Fitting a nanobody to a halobacterial YqcI/YcgG family protein

The surface in question belongs to a YqcI/YcgG family protein from Halobacteria. It is built from several stretches of helix and the loops beside them, and it mixes hydrophobic side chains with acidic and basic ones. The binder that covers it is a nanobody, whose three variable loops are CDR1, CDR2 and CDR3.

The target sequence: MSVSHPRTREAIESAVEAGRLDGWEARRYRAFDETMTDEAPPFPCFFAVDAHETGDLRYLFAPDPTTDAGERTVAEGLAAYLEEAPDIASITSLVVFFEPPDRELSAAAYRDRFWDLLAGLRERDPEPWPDDVPSDPADPEWEFCFAGEPMFVVARAPCYERRRSRYTPHGLELTIQPRWVFDGLSPDTKAGEEARDRIRDRLADYDEIPPHPDIGDYGASGVHEWEQYVLPDTNDDRIDEFPVAPDDWTV

The starting nanobody: EVQLVESGGGLVQPGGSLRLSCAASGRTSITFATGWFRQAPGQEREFVALILRVFGITDYSDSAKGRFTISRDNAKNTVYLQMNSLKPEDTGVYFCAAGLRSENDPDYWGQGTQVTVSS

In silico complex, binder last:
Amino acid sequence: MSVSHPRTREAIESAVEAGRLDGWEARRYRAFDETMTDEAPPFPCFFAVDAHETGDLRYLFAPDPTTDAGERTVAEGLAAYLEEAPDIASITSLVVFFEPPDRELSAAAYRDRFWDLLAGLRERDPEPWPDDVPSDPADPEWEFCFAGEPMFVVARAPCYERRRSRYTPHGLELTIQPRWVFDGLSPDTKAGEEARDRIRDRLADYDEIPPHPDIGDYGASGVHEWEQYVLPDTNDDRIDEFPVAPDDWTV
Amino acid sequence: EVQLVESGGGLVQPGGSLRLSCAASGRTSITFATGWFRQAPGQEREFVALILRVFGITDYSDSAKGRFTISRDNAKNTVYLQMNSLKPEDTGVYFCAAGLRSENDPDYWGQGTQVTVSS
């Protein structure tokens, strides 16, 4: 009955083996597992690869993101995940698989669904925006917040052709990572800086297009993390204005 | 939970070498970033070296750079600190640490192993 509760890798694989999970959910998980375990070439974010391998990711299956049920499932599942995450591991993330749409969607349609979902989550958040995180998206220290926690959010979708690292078959996928996960590996540390450089190098090998300018410009005063959530499939396009109108964004 | 057990400390003459080991047991998910800290008598604990589980990404304090090498054997879930060209200033208790949740503030510590460098 709590279909909104995040699952472990072991629970999903057990359900698939037992035939209890055999529809779109099994297909979405299987595609993700193939991406995380492929070594030719390996997926760029080695934090995700490692966390998947060690069983430290959590996975949520949600209805269509444009529906009330989809938004509610993510809001409830994310809240549960955030409460559990400190006890899971030092490196952990929530992966959200959405029910596939009935038809093929454009990149713009996926971007709109993504940002509409985040706006909907803000409306459902029982906690106020944290005092220690800027509420203005123009601030370079702004991060999406939910349940009092800042986080990094990345979208993957079927609409990507050249940016393989953002491609996933079937439907929208999110990876949500609490900010505290990398506090000990911040850009201010040598290890954190080197880790980010290596991810960029792997990204350059993995994608059929060079890293987007919004990714490759660490610490630049004009760089905002939210610009990285849903990247364009080309490097000529930039999303430099926050996509949600102020009247539609709850703080 | 995780347990970190250090070994390999001892008495050595200046210019000598020691190899410290940190064996981790229990849930290894928190050993993604593992490192060494040291504490001389009357001093605060200071960072020595750090290694990530992937890519062999490492970091060293200025005093360790060029003399110490941190390495990892993932099959044994063990991290090593090879200390060469030891100086009396390297004397102290060396602690293995894991689970970096804030800037250089590990969640888990070992009991420590004594390293003494003297004539």

Residues are numbered sequentially along each chain, not by an antibody scheme. Every structure and every effect on binding here is a computed prediction, at best a reasonable guess, and none is measured.

At the start, the nanobody's F32 in CDR1 rests against target F47, D50 and I91. CDR2 supplies the other main contacts, including a salt bridge from R53 to target D50. Each step changes the running best and is compared with it.

Q: What happens when CDR1 receives S29K/F32W?

A: The modelled interaction gets weaker, and the starting design remains the running best. S29 only grazes target D56 and the I88 to S90 stretch, while F32 lies against target F47, D50 and I91. Both replacements are larger, so crowding is plausible. The variant cannot be placed reliably, however, so its contacts are unknown and neither change can be singled out.

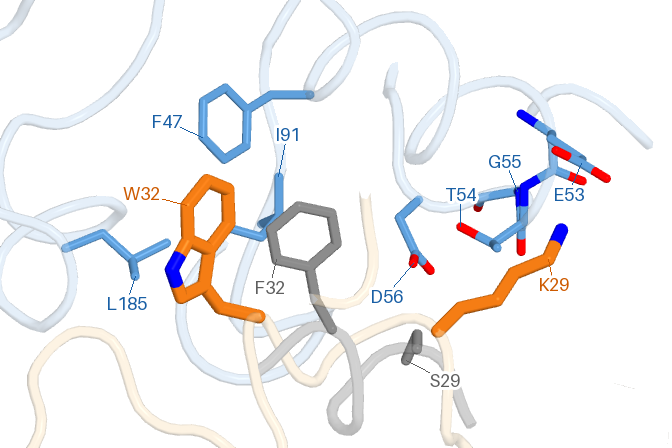
S29K/F32W near target F47, D56 and I91, with old side chains gray, new ones orange and target residues blue. Each close-up shows one of several predicted models, with close polar atoms joined by dashes; only those that persist from model to model count as bonds in the text.

Q: How does L52R/I57G in CDR2 fare?

A: The modelled interaction becomes much weaker, and the pair is dropped. L52 touches target L185, and I57 leans on the helix carrying target A191, E194 and A195. Arginine brings a charge to a hydrophobic contact, and glycine removes a side chain altogether. Either could be costly, and no dependable pose emerges to tell them apart.

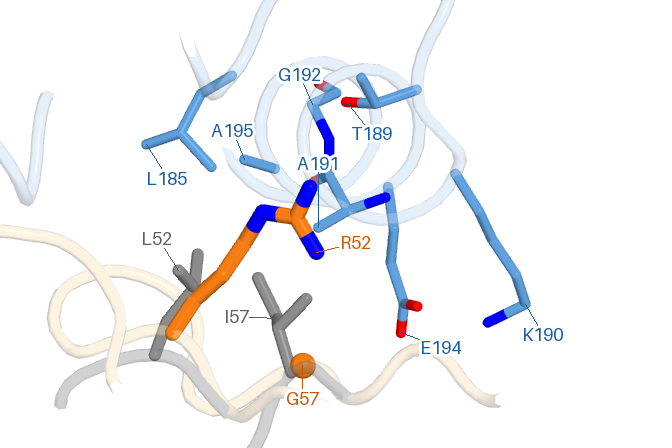
L52R/I57G beside target L185, A191, E194 and A195.

Q: And L52R alone?

A: Again the modelled interaction is far weaker, with no trustworthy placement, so the starting design stays. Arginine is enough to do the damage, probably because a long, charged side chain fits poorly beside target L185. What I57G contributes remains open.

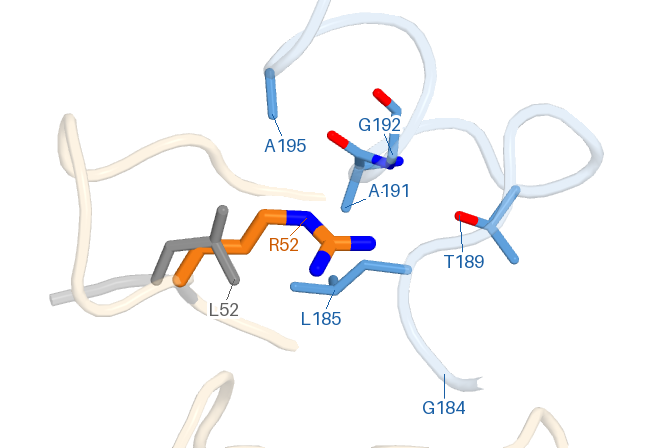
L52R with target G184, L185 and A191.

Q: What comes of F55D/R101L, in CDR2 and CDR3?

A: This gives a weaker modelled interaction and is not kept. The F55 ring lies against target F46, R198 and R202, while R101 only skims target P86, W180, D183 and G184. Aspartate might seem a natural partner for those arginines, but it would also put a charge near target F46, and leucine gives up the hydrogen-bonding tip of R101. With the pose uncertain, the cause is unresolved.

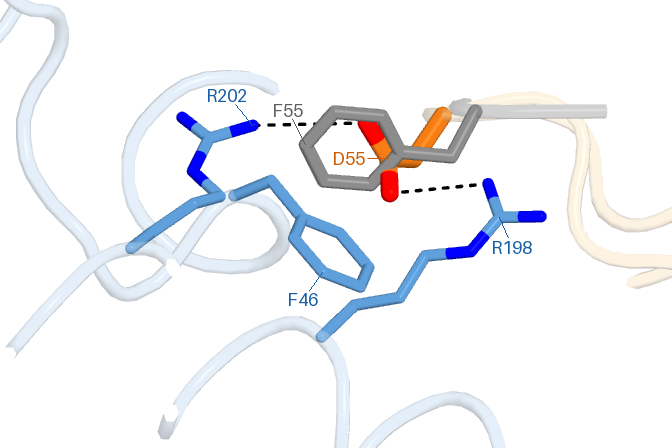
F55D next to target F46, R198 and R202.

Q: What about T31L/L52V/S102L/E103R, spread over all three loops?

A: The modelled interaction gets stronger, and this becomes the running best. The changed residues themselves touch little. L31 brushes target S90, where threonine had no lasting contact, and V52 trades the contact with target L185 for a faint one with A191. Positions 102 and 103 lose their light contacts around target D183 and G184.

The nanobody as a whole shifts, though. Its R27 gains a salt bridge to target D87, its S29 forms a backbone hydrogen bond with target S90, and its F32 leaves target F47 and D50 and reaches G184. The gain plausibly comes from this reseating of CDR1, but no single change can claim it.

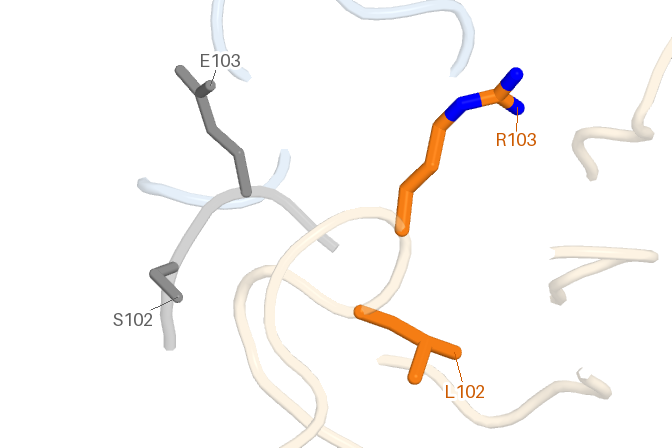
S102L/E103R, with the old binder laid onto the new pose and no target residue near enough to draw.

Q: Where does S29L in CDR1 lead?

A: To a much weaker modelled interaction, so serine stays. In the running best, S29 hydrogen bonds to the backbone of target I88, nestles against A89 and pairs backbone to backbone with S90. Leucine has no hydroxyl and needs more room. The variant has no reliable pose, but the result suggests a tight site suited to a small polar residue.

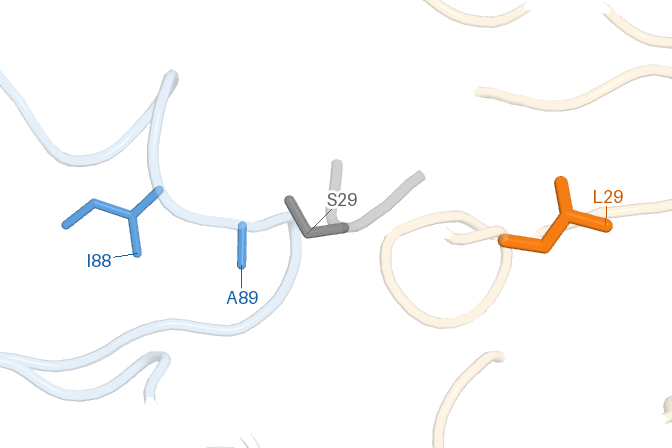
S29L beside target I88 and A89.

Q: How does the nanobody take I30V/L31Y/R53N/I57L, across CDR1 and CDR2?

A: The modelled interaction weakens sharply, and all four changes are discarded. I30 and L31 make only light contact around target S90, whereas R53 pairs with target D50 and I57 rests on target F46, A191, E194 and A195. Asparagine cannot keep a salt bridge, which makes R53N a suspect. Still, tyrosine adds bulk, two other side chains change shape, and there is no credible pose to inspect.

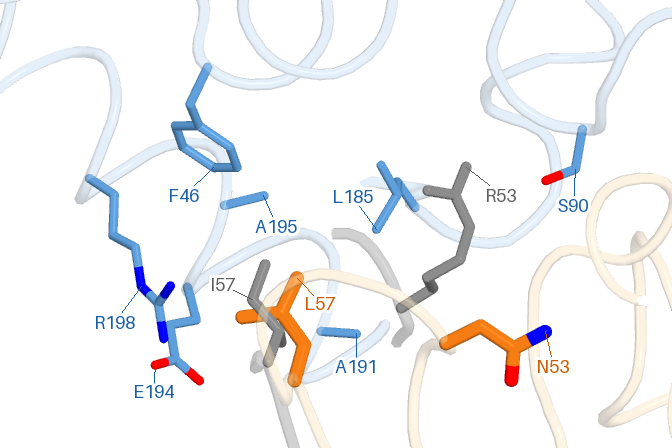
R53N/I57L among target F46, S90, A191, E194 and A195.

Q: What does L31I/F32L/F55G/L100P do, with changes in every loop?

A: The modelled interaction is about the same, and the running best stands. L32 keeps the phenylalanine's partners, target I91, G184 and L185, so a ring seems dispensable here. I31 gains a backbone hydrogen bond to target S90. G55 gives up the ring's contacts with target F46 and R198 but retains the backbone bond to R198. P100 merely grazes target G184, where leucine lay against D183.

Elsewhere, the nanobody's R53 gains a hydrogen bond to target S90, and its T58 loses one to target K190. Gains and losses may be cancelling.

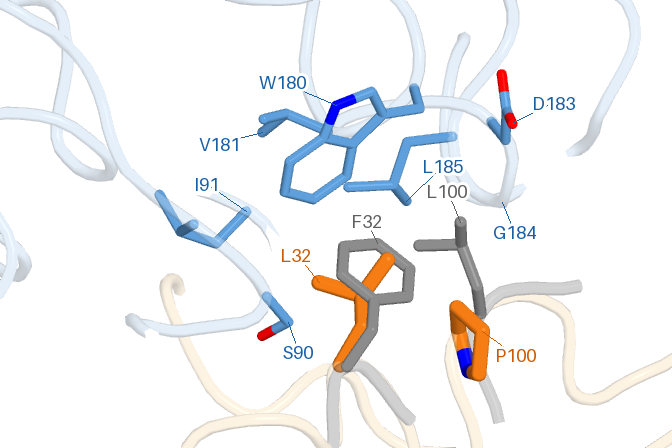
F32L/L100P near target I91, D183, G184 and L185.

Q: What is the effect of R53G/D59Y/L100T/R101Q, in CDR2 and CDR3?

A: A far weaker modelled interaction results, and nothing is carried forward. Beforehand, R53 pairs with target D50, D59 lies against target K190, and L100 and R101 both touch target D183. Removing arginines from beside acidic residues could well be expensive, but the variant cannot be positioned with confidence and the changes cannot be separated.

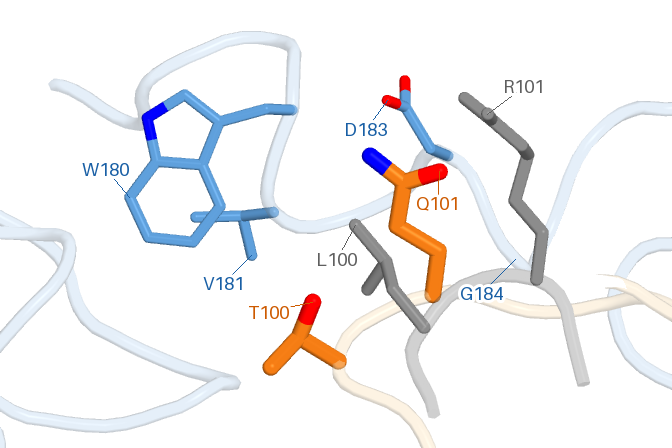
L100T/R101Q by target W180, V181, D183 and G184.

Q: Does L31M in CDR1 make a difference?

A: The modelled interaction is essentially unchanged, so leucine remains. Methionine, like leucine, only brushes target S90. This side chain appears to do little at the interface, so one medium-sized hydrophobic residue serves about as well as the other.

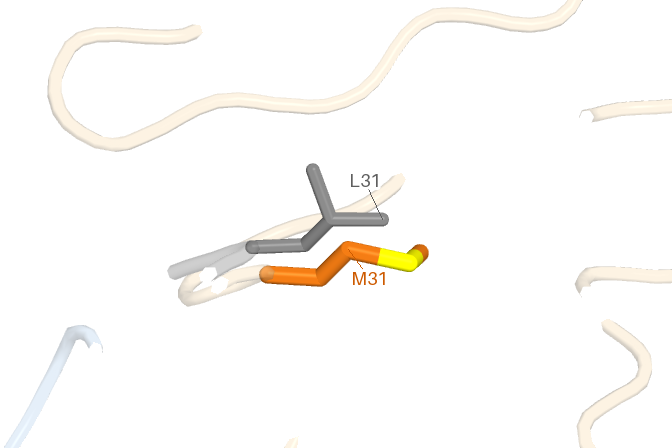
L31M, with no target residue close enough to draw.

Q: And methionine in CDR2, with V52M?

A: Here the modelled interaction gets weaker, and valine is retained. Methionine presses more fully against target A191 than valine does, but the nanobody shifts. Its I30 gains contact with target A89 and a backbone bond to S90, and its F32 regains target F47. Meanwhile R27 loses the salt bridge to target D87, and S29 loses its hold on target I88 and A89. The longer side chain seems to buy a local contact at the expense of CDR1's seating.

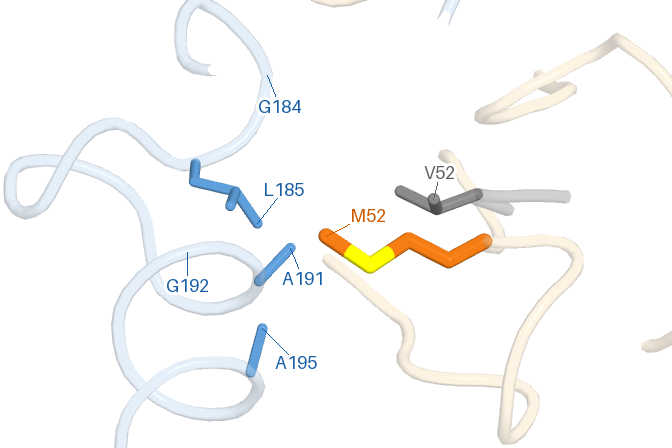
V52M with target L185, A191 and A195.

Q: What follows from L31D/R53E, in CDR1 and CDR2?

A: The modelled interaction is much weaker, and the pair is set aside. L31 sits lightly by target S90, and R53 forms the salt bridge to target D50. The changes reverse that charge and add another acid near a surface already carrying D50 and D56. Repulsion is a reasonable inference, though no firm pose confirms it and neither change is tested alone.

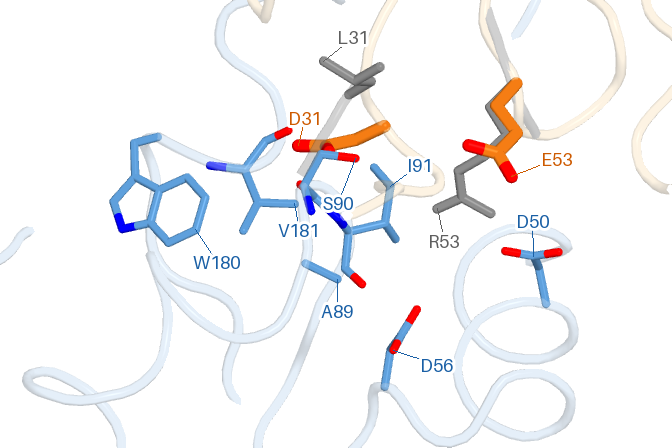
L31D/R53E near target D50, D56 and S90.

Q: How does L102T/R103E in CDR3 turn out?

A: It makes the modelled interaction stronger and becomes the running best, with the original glutamate back at 103. Neither position has a lasting contact with the target before or after, so the effect seems indirect, perhaps through the shape of the loop. The neighbouring R101 gains hydrogen bonds to the backbone of target S90 and V181, while L100 lets go of target D183. In CDR2, V54 moves from target F46 to I91.

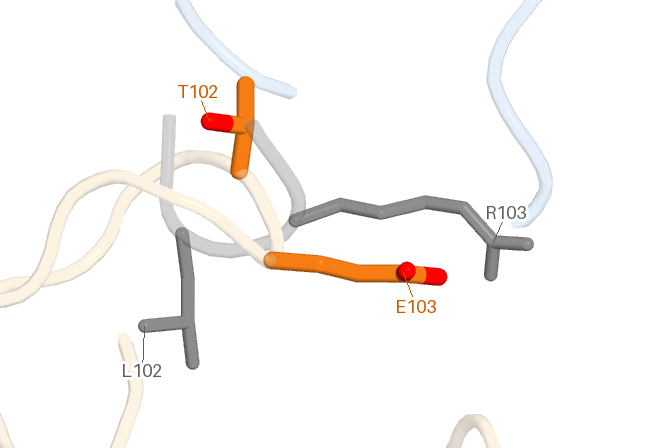
L102T/R103E, with no target residue within drawing range.

Q: What does D59Y in CDR2 do by itself?

A: It leaves the modelled interaction about level and is not adopted. Tyrosine keeps the aspartate's contact with target K190 and adds hydrogen bonds to the backbone of target K190 and A191. Across the interface, however, the nanobody's R27 loses a hydrogen bond to the backbone of target D87. New bonds at one site need not add up to a gain overall.

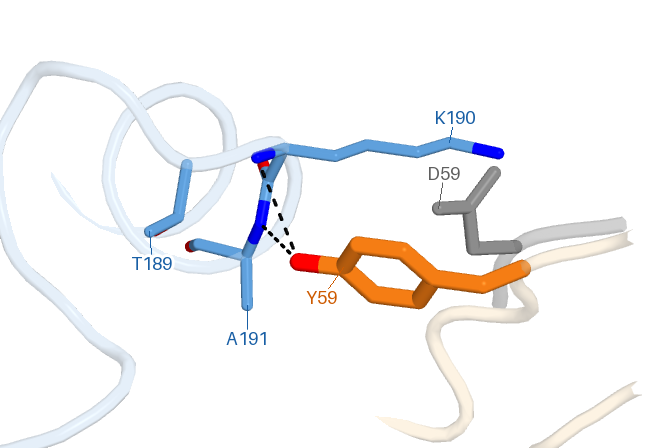
D59Y alongside target T189, K190 and A191.

Q: What about F55G in CDR2 on its own?

A: The modelled interaction gets much stronger, and this is the new running best. The ring's contacts with target F46 and R198 disappear, and G55 makes a backbone hydrogen bond to R198. Glycine may let the loop turn more comfortably, or relieve crowding, though the contacts alone do not explain so large a gain. The earlier combination containing F55G showed no benefit, so its companion changes or its different background may have masked the effect.

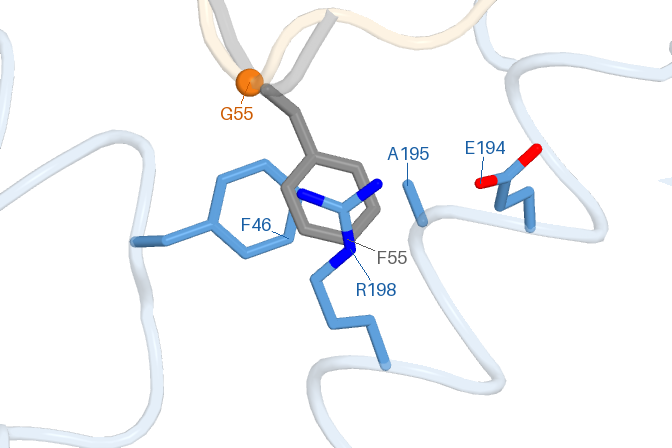
F55G by target F46, E194, A195 and R198.

Q: And glycine in CDR1, with S29G?

A: The modelled interaction weakens, and serine is kept. G29 preserves the backbone pairing with target S90 but loses the hydrogen bond to target I88 and the contact with A89. Since leucine also fares poorly here, the site appears to want both serine's small size and its hydroxyl.

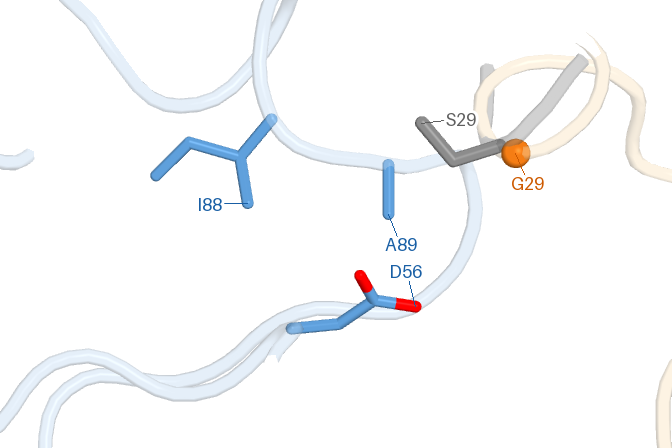
S29G near target D56, I88 and A89.

The best design overall carries T31L/L52V/F55G/S102T relative to the start. Its modelled interaction is much stronger than the starting one, and its interface is predicted with confidence.

Its sequence: EVQLVESGGGLVQPGGSLRLSCAASGRTSILFATGWFRQAPGQEREFVALIVRVGGITDYSDSAKGRFTISRDNAKNTVYLQMNSLKPEDTGVYFCAAGLRTENDPDYWGQGTQVTVSS

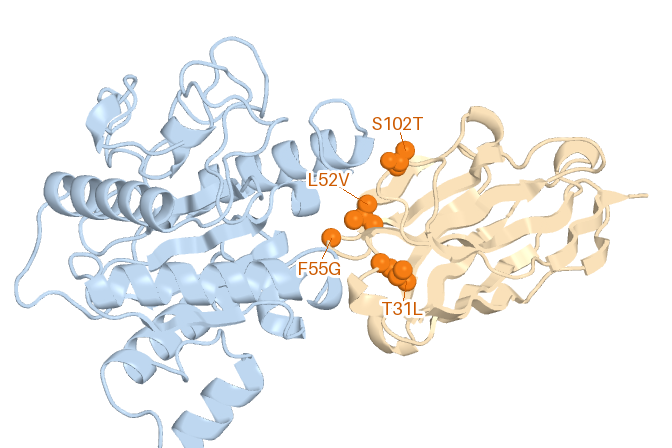
The whole final complex, with the target pale blue, the binder pale orange and the side chains that differ from the start as orange spheres.

So what does this target want? The predictions favor a CDR1 seated along the target's D87 to S90 stretch, with R27 pairing with D87, a serine at 29 bonding to the target backbone, and the backbone of L31 bonding to S90. They favor hydrophobic side chains at binder 32, against target I91, G184 and L185; at 54, against target F47, D50 and I91; and at 57, along target A191, E194 and A195. Compact valine suits binder position 52, and glycine suits 55, where the backbone meets target R198. The nanobody's T58 and D59 hold target K190.

Both R53, which ends up paired with target D56 rather than D50, and R101, which bonds to the backbone of target S90, W180, V181 and D183, look worth keeping, although neither is changed in isolation. Positions 31 and 59 allow some variety, and 102 and 103 appear to matter indirectly. The predictions argue against arginine or methionine at 52, against enlarging or removing the side chain at 29, against retaining the ring at 55 and, less certainly, against placing acids near target D50 and D56.